Researcher: The target is a GlxA family transcriptional regulator from Pseudomonadota.

Target sequence: MKQSRINGQDTPATTRGGRPDSPLRYGFLLVPGFTLIGFASATEPLRMVNRCDHGVRYHWHTISVDGQLTRSSNGVAVQPDFSMADTPQLDALFVCGSNPIPPRIERAHLHWLRDMAHRGTALGGICTGSFWLAKAGLLDGYRCTLHWEDASRFLADFPKIAVSTRLYEIDRDRYTCSGGIAPVDMMLNLIRRQADGDELAAMAAELMVCERIRSTGDTQRVPLRQRIGTGQPKLIEAAALIESNLEEPLSVDELARHVNLSARQLERLFNEYLQCTPGAYCLELRLARARQLMLGTGEAIINIAAACGFASVAHFTRRYREQFGIPPGAERRAMNARPG

Starting minibinder: SLTSIFSTLFPPVDIQQYRDPLREIVKEEKKKLGVSSDDENFDHSDLSPEARARVDKILEAFLEEVFKKYGDSKNTNKAKVFMLVIYMKLLKKS

This is the structural model for those sequences.
Amino acid sequence: MKQSRINGQDTPATTRGGRPDSPLRYGFLLVPGFTLIGFASATEPLRMVNRCDHGVRYHWHTISVDGQLTRSSNGVAVQPDFSMADTPQLDALFVCGSNPIPPRIERAHLHWLRDMAHRGTALGGICTGSFWLAKAGLLDGYRCTLHWEDASRFLADFPKIAVSTRLYEIDRDRYTCSGGIAPVDMMLNLIRRQADGDELAAMAAELMVCERIRSTGDTQRVPLRQRIGTGQPKLIEAAALIESNLEEPLSVDELARHVNLSARQLERLFNEYLQCTPGAYCLELRLARARQLMLGTGEAIINIAAACGFASVAHFTRRYREQFGIPPGAERRAMNARPG
Amino acid sequence: SLTSIFSTLFPPVDIQQYRDPLREIVKEEKKKLGVSSDDENFDHSDLSPEARARVDKILEAFLEEVFKKYGDSKNTNKAKVFMLVIYMKLLKKS
């Protein structure tokens, strides 16, 4: 019934040389609805390396939570090699995430991931696999990335995790990447860590007909329509309304009405994308405008405070200092004392 | 102005380096189409595909610089929202 394949094996997270008699052993957890392209993109580079005349460097295995057949998001069924319970010792484990993200992840599955980490297994997340690692507490203090489509939701759920816009992140023993074919680039860069790794990665890329191995400096391309049009048009419109009404700020209820949201929905958008309230965003803009007037004109502080919507000079001065680190009058005097 | 506010909030990034080319693209496109410089209904979808690609390139370069200088998603997202507001206003007033 279950076919055991000897794929790839090895390593501690640091630089090390793979040897033909000591391959790295990787596991791929196929969650229900996993993206097939993500799984294939992660394993094909390993297979290409094993075809090189440097010997077998990798063994890999497929894992499902219960050892049963797992269906990908495009309907392809995969019979795994192991259940979670039957999984042998691994050098790295990659969670091949689903699209969409599951509404709930079983506590037992999170405990299993923690046990793998405790045993010293390096952990990776492909596409939404980073949600599994984050939920288990295994990305705290690590840089990571995930598919741009999910980044806002991830930040809302895990505001303390450092999420980048890069195609992949290799941070110590945590390996995260976006979806699609991004795992190719991540895996090729992990392969570079091997003895002869630059040669192995180049040969694997050639066999895969990859034009270029993308680097950690490469970022995900976010479709412009996501940035300008259909992604968060109500947030952009609300931000524009705040900017246009700094002197006479609109209430959250008024802003929400203008963009056809409830006040709660508007607050959620600002928190999700800007990590602040609409009021805090407005205050920051008012203080920035006030600073321009403080440094660019001789206008009295009381008049600037009033022109920027502040009810008192005392409140203005305190907030200005909090935002810019220096009181407005002191900053003006320091600027006027500088040679021109 | 919004570019001056941006410069106060993100001093290492020269916003004019990105805003000025965006403004010129919008002006060129409005001229080609015979629309008023202050047509409030003009938006990104009215640009030619070639002009949209040029805008994309400028916006990508802007986001790349912000990320390089600040290195975190909070500041990058804030700068992104600012730039999109700037661009939206350029579409309406250029």
């Amino acid at each position: 019934m279950k076919q055991s394949r000897i794929n790839g094996q090895d390593t501690p997270a640091t630089t090390r040389g793979g040897r033909p008699d000591s391959p790295l052993r990787y596991g791929f957890l196929l969650v229900p609805g996993f993206t097939l392209i993500g799984f294939a993109s992660a394993t094909e580079p390993l297979r290409m390396v094993n075809r090189c005349d440097h010997g077998v460097r990798y063994h890999w295995h497929t894992i499902s939570v219960d050892g049963q057949l797992t269906r990908s998001s495009n309907g392809v069924a995969v019979q795994p090699d192991f259940s979670m319970a039957d999984t042998p010792q691994l050098d790295a484990l990659f969670v091949c995430g689903s699209n969409p993200i599951p509404p709930r992840i079983e506590r037992a599955h999170l405990h299993w991931l923690r046990d793998m980490a405790h045993r010293g297994t390096a952990l990776g997340g492909i596409c939404t696999g980073s949600f599994w690692l984050a939920k288990a507490g295994l990305l705290d203090g690590y840089r990571c990335t995930l598919h741009w489509e999910d980044a806002s939701r991830f930040l809302a759920d895990f505001p303390k995790i450092a999420v980048s816009t890069r195609l992949y992140e290799i941070d110590r023993d945590r390996y995260t990447c976006s979806g699609g074919i991004a795992p190719v680039d991540m895996m090729l860069n992990l392969i570079r860590r091997q003895a002869d790794g630059d040669e192995l990665a180049a040969m694997a890329a050639e066999l895969m007909v990859c034009e270029r191995i993308r680097s950690t400096g490469d970022t995900q391309r976010v479709p412009l329509r996501q940035r300008i049009g259909t992604g968060q048009p109500k947030l952009i419109e609300a931000a524009a309304l705040i900017e246009s009404n700094l002197e006479e700020p609109l209430s959250v209820d008024e802003l929400a009405r203008h963009v056809n949201l409830s006040a709660r929905q508007l607050e959620r958008l600002f928190n999700e994308y800007l990590q602040c309230t609409p009021g805090a965003y407005c205050l920051e803009l008012r203080l920035a405008r006030a600073r321009q007037l403080m440094l660019g004109t001789g206008e009295a502080i009381i008049n600037i405070a009033a022109a920027c919507g502040f009810a008192s000079v005392a409140h203005f001065t305190r907030r200005y200092r909090e935002q810019f680190g220096i009181p407005p009058g002191a900053e003006r005097r320091a600027m006027n004392a500088r040679p021109g | 102005s919004l570019t001056s506010i941006f410069s106060t909030l993100f001093p290492p990034v020269d916003i004019q380096q990105y805003r000025d080319p965006l403004r010129e693209i919008v002006k060129e496109e409005k001229k080609k189409l015979g629309v008023s410089s202050d047509d409030e209904n003009f938006d990104h979808s009215d640009l030619s595909p070639e002009a949209r690609a040029r805008v994309d390139k400028i916006l990508e370069a802007f986001l790349e610089e912000v990320f390089k200088k600040y290195g975190d998603s909070k500041n990058t997202n804030k700068a992104k929202v600012f730039m999109l507001v700037i661009y939206m206003k350029l579409l309406k007033k250029s």

Modeller: The structures and binding outcomes are all computed, and none is measured.

Researcher: The first trial makes E60Q and S73H in the binder. What happens?

Modeller: Predicted binding is reduced. In the parent, meaning the best design so far, E60 on helix 3 grazes the target's R227, and S73 on helix 4 brushes the target's L155 and V163. The variant cannot be placed reliably, and such faint contacts don't explain why. Neither edit is kept.

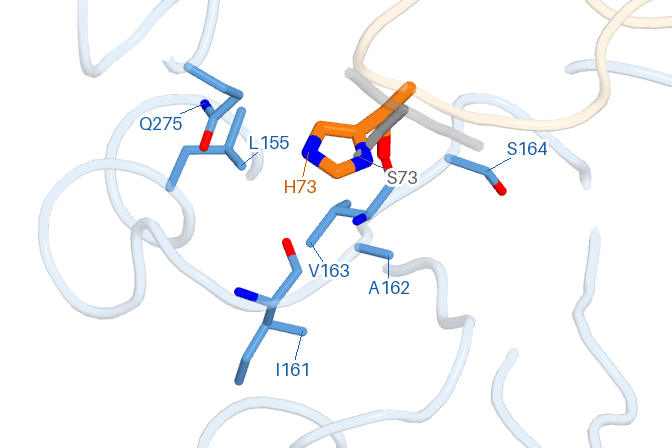
S73H near target L155, V163 and Q275, with the old side chain gray, the new one orange and target residues blue. These views use one predicted model apiece and draw its polar contacts as dashes; a bond that most other predictions lack is treated as absent in the text.

Researcher: What about I5L with R52Q?

Modeller: Predicted affinity decreases. I5, on helix 1, rests against the target's L285, A288 and R289, while R52 on helix 3 has no consistent partner. The variant's position is uncertain. Leucine branches differently and may fit that patch less well, but the edits aren't separated. The parent stays.

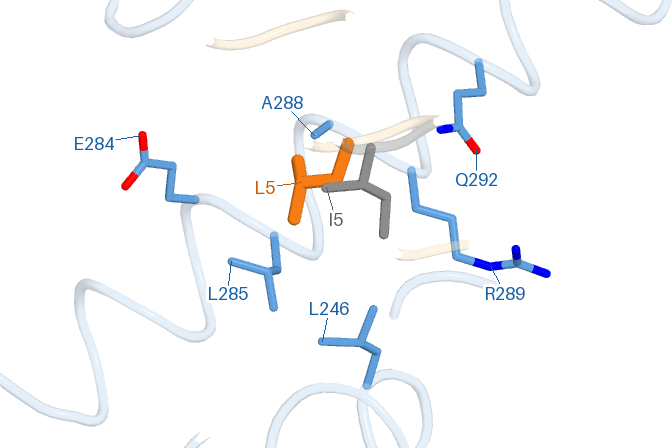
I5L, overlaid on the parent's pose, with target L285, A288 and R289.

Researcher: And M88K alone?

Modeller: It reduces predicted binding and is dropped. M88, on helix 4, lightly meets the target's I236 and A240. A charge beside those nonpolar residues may be awkward in this particular parent, though there is no dependable structure of the variant complex to check.

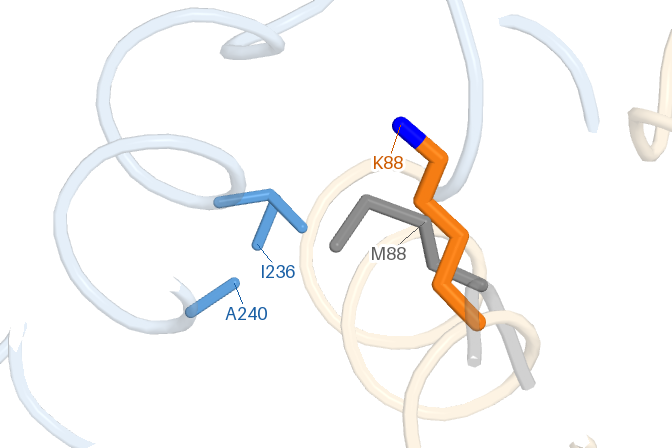
M88K, laid onto the parent's pose, beside target I236 and A240.

Researcher: How does I5L fare with L9F?

Modeller: The pair lowers predicted affinity and is discarded. L9 lies a helical turn from I5, against the target's E284 and A288, so both edits reshape the surface covering A288. Crowding by the ring is plausible, but the new contacts are unresolved, and either edit could be responsible.

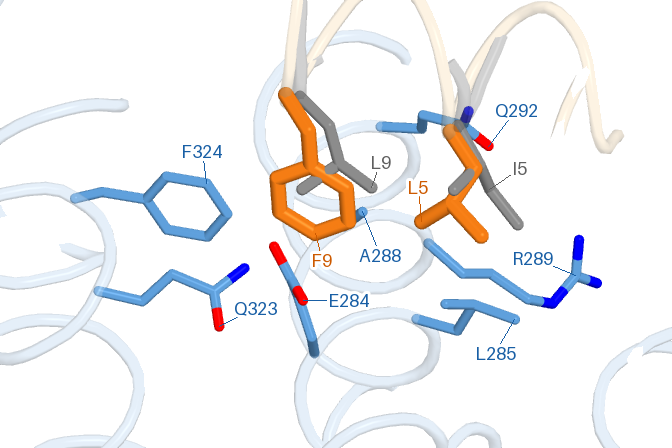
L9F and I5L, overlaid on the parent's pose, with target E284, L285, A288 and F324.

Researcher: Suppose two methionines come in, I5M and L84M?

Modeller: Predicted binding is reduced, so the parent stands. L84 on helix 4 leans on the target's I236, so with I5 this alters both main contact helices. No trustworthy arrangement emerges. Methionine is hydrophobic but more flexible, which suggests that shape matters at one or both sites.

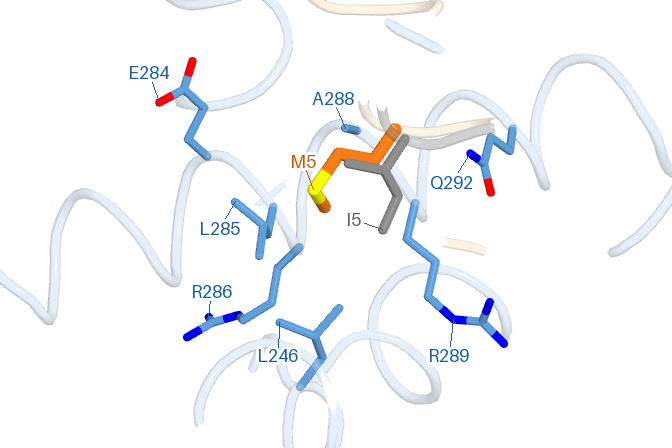
I5M, placed on the parent's pose, among target L285, A288 and R289.

Researcher: What do V81L and F82D do?

Modeller: They decrease predicted affinity and aren't retained. On helix 4, V81 nestles against the target's I236 and L274, and F82 against its L285. The variant has no reliable placement. Aspartate beside a leucine may lose water without gaining a partner, and the larger L81 may crowd its site.

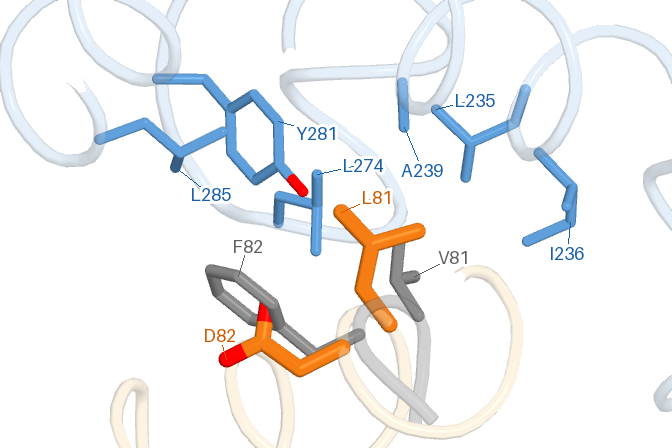
V81L and F82D, overlaid on the parent's pose, with target I236, L274 and L285.

Researcher: And L9Y together with S73H?

Modeller: Predicted binding is reduced, leaving the starting design as parent. L9's contact with target E284 and A288 is more substantial than any S73 makes, so tyrosine is a reasonable suspect. But the new contacts are uncertain, and this trial can't apportion the loss.

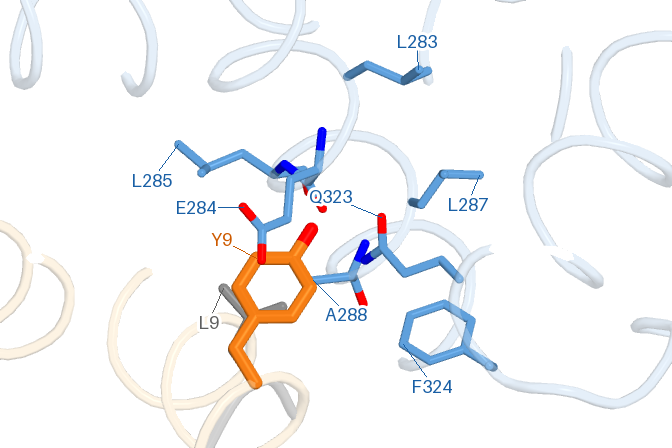
L9Y, laid onto the parent's pose, near target E284, A288 and F324.

Researcher: What does K80F do?

Modeller: Predicted binding is improved. K80, on helix 4, lies against the target's R227, whereas F80 settles against its R225 and I228. The binder shifts, and its N77 also reaches I228. The ring probably suits the isoleucine and the arginine's hydrocarbon stem, and removing a positive charge from this arginine-rich stretch may help too. K80F is carried forward.

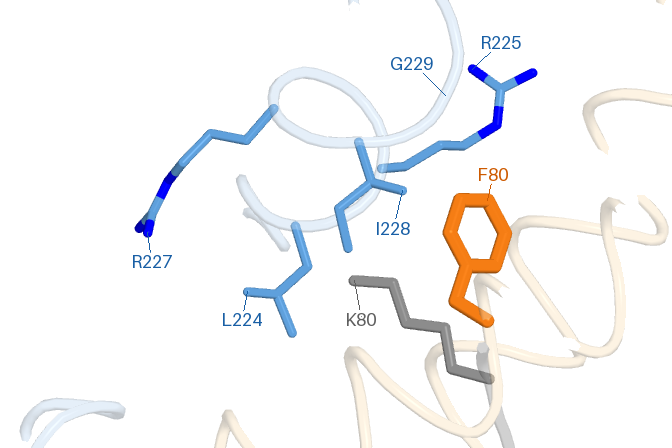
K80F with target R225, R227 and I228.

Researcher: On that parent, how about H44E and F82I?

Modeller: Predicted affinity increases, and both are kept. H44, in a binder loop, has no lasting target contact, but E44 forms a salt bridge with the target's R225. I82 only skims target Y281 and L285, where F82 rested firmly on L285.

Elsewhere, the binder's I5 regains contact with target L285 and A288, its F67 leaves target T165, and its R52 comes near the like-charged R225. The salt bridge is an appealing explanation, though the smaller residue at 82 may also let helix 1 settle. Neither edit is isolated.

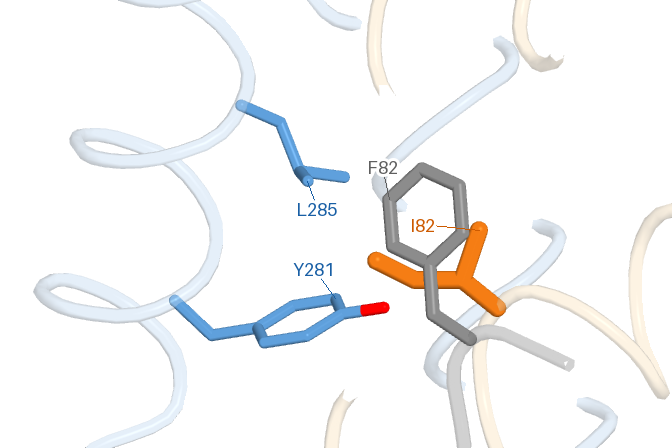
F82I beside target Y281 and L285.

Researcher: What happens with I5K?

Modeller: Predicted affinity decreases. Lysine forms a salt bridge with the target's E243 and touches its L246 and A288, but gives up isoleucine's contacts with L285 and R289. The binder's R52 also no longer sits near target R225. The lost hydrophobic fit apparently outweighs these electrostatic gains, so I5 stays.

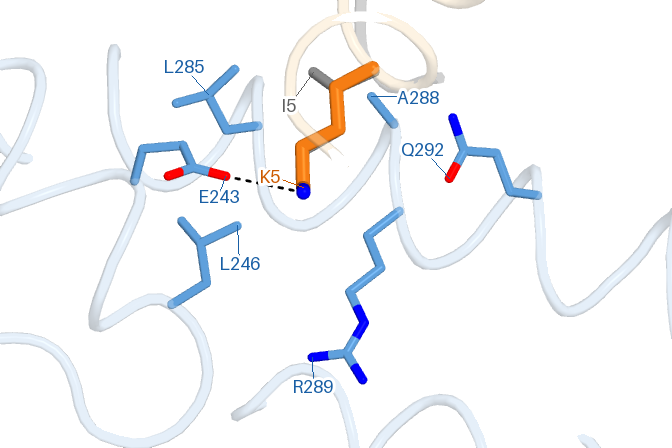
I5K with target E243, L246, L285 and A288.

Researcher: And T8N with V85F?

Modeller: Predicted binding is greatly reduced, and both are rejected. T8 on helix 1 fits against the target's A288, R291 and F324 and hydrogen-bonds to its Q292. V85 on helix 4 sits on target A239 and A240. The variant finds no convincing position. A ring may be too bulky against those alanines, and asparagine lacks threonine's methyl group; either could account for it.

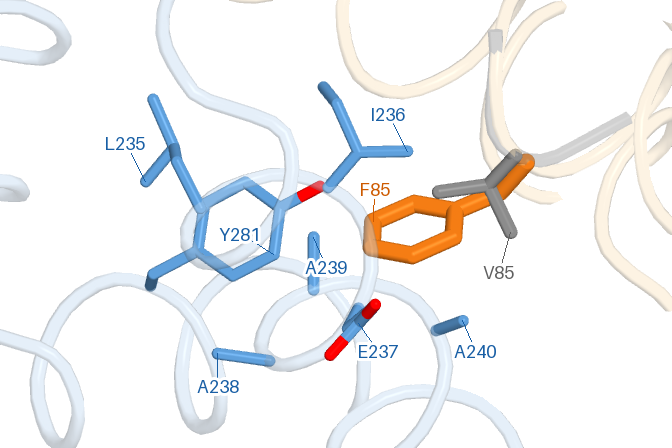
V85F, overlaid on the parent's pose, with target I236, A239 and A240.

Researcher: How do R52L and F67Q fare?

Modeller: These helix 3 edits improve predicted binding and join the parent. R52 presses against the target's R225, positive against positive, while L52 only brushes it. Neither F67 nor Q67 holds a steady target contact. Relief of repulsion is the likeliest reading, although a contribution from glutamine can't be excluded.

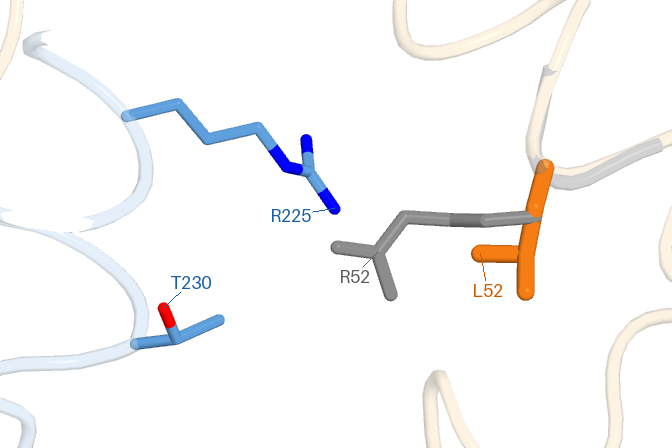
R52L near target R225 and T230.

Researcher: What about S73E combined with M88K?

Modeller: Predicted binding is essentially unchanged, so the parent stays. S73 grazes the target's Q275, whereas E73 makes a salt bridge with its R227. K88 keeps methionine's faint contact with target I236 but not A240. Since M88K alone reduces predicted binding in the starting design, the edits may cancel, or this parent may simply tolerate lysine better.

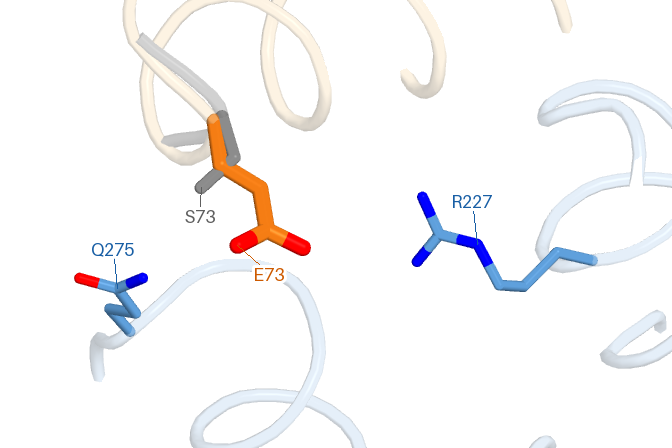
S73E with target R227 and Q275.

Researcher: And L9Y by itself?

Modeller: Predicted affinity decreases sharply. Tyrosine keeps leucine's contacts with the target's E284 and A288, and adds a hydrogen bond to the E284 backbone. However, the binder's I5 loses its packing against target L285, and its K78 loses packing against E284. The larger ring seems to displace its neighbours, at a cost the hydrogen bond doesn't repay. L9 is retained.

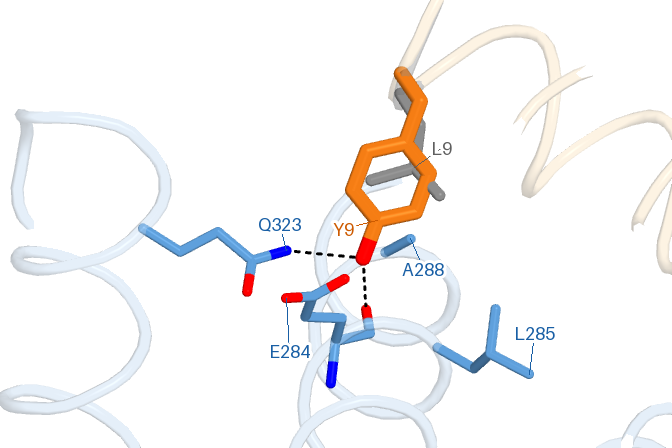
L9Y with target E284, L285, A288 and Q323.

Researcher: Which design is best overall?

Modeller: The one carrying H44E, R52L, F67Q, K80F and F82I, whose predicted binding is greatly improved over the start, with a confidently modelled interface.

Its sequence: SLTSIFSTLFPPVDIQQYRDPLREIVKEEKKKLGVSSDDENFDESDLSPEALARVDKILEAFLEEVQKKYGDSKNTNKAFVIMLVIYMKLLKKS

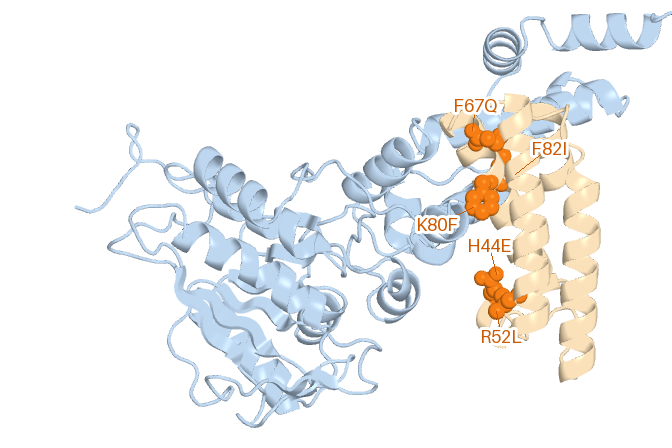
The whole final complex, with the target pale blue, the binder pale orange and side chains that differ from the start as orange spheres.

Researcher: What does this target want from a binder?

Modeller: The predictions favor compact, largely nonpolar side chains on two helices. On helix 1, I5, T8 and L9 cover the target's surface around L285 and A288. On helix 4, V81, L84 and V85 cover its I236, A239, A240 and L274. Polar contacts border these patches: the binder's K78 and K89 pair with target E284 and E243, and its N77 hydrogen-bonds to the backbone of target Y273.

Around the target's R225, they favor acidic or nonpolar binder residues: E44 and D56 for salt bridges, an aromatic ring at 80, and an uncharged residue at 52.

They disfavor lysine at binder position 5 and tyrosine at 9, even though each gains a polar bond. Evidence from paired edits also cautions, less firmly, against other replacements of I5, phenylalanine at 9 or 85, asparagine at 8, leucine at 81 and aspartate at 82.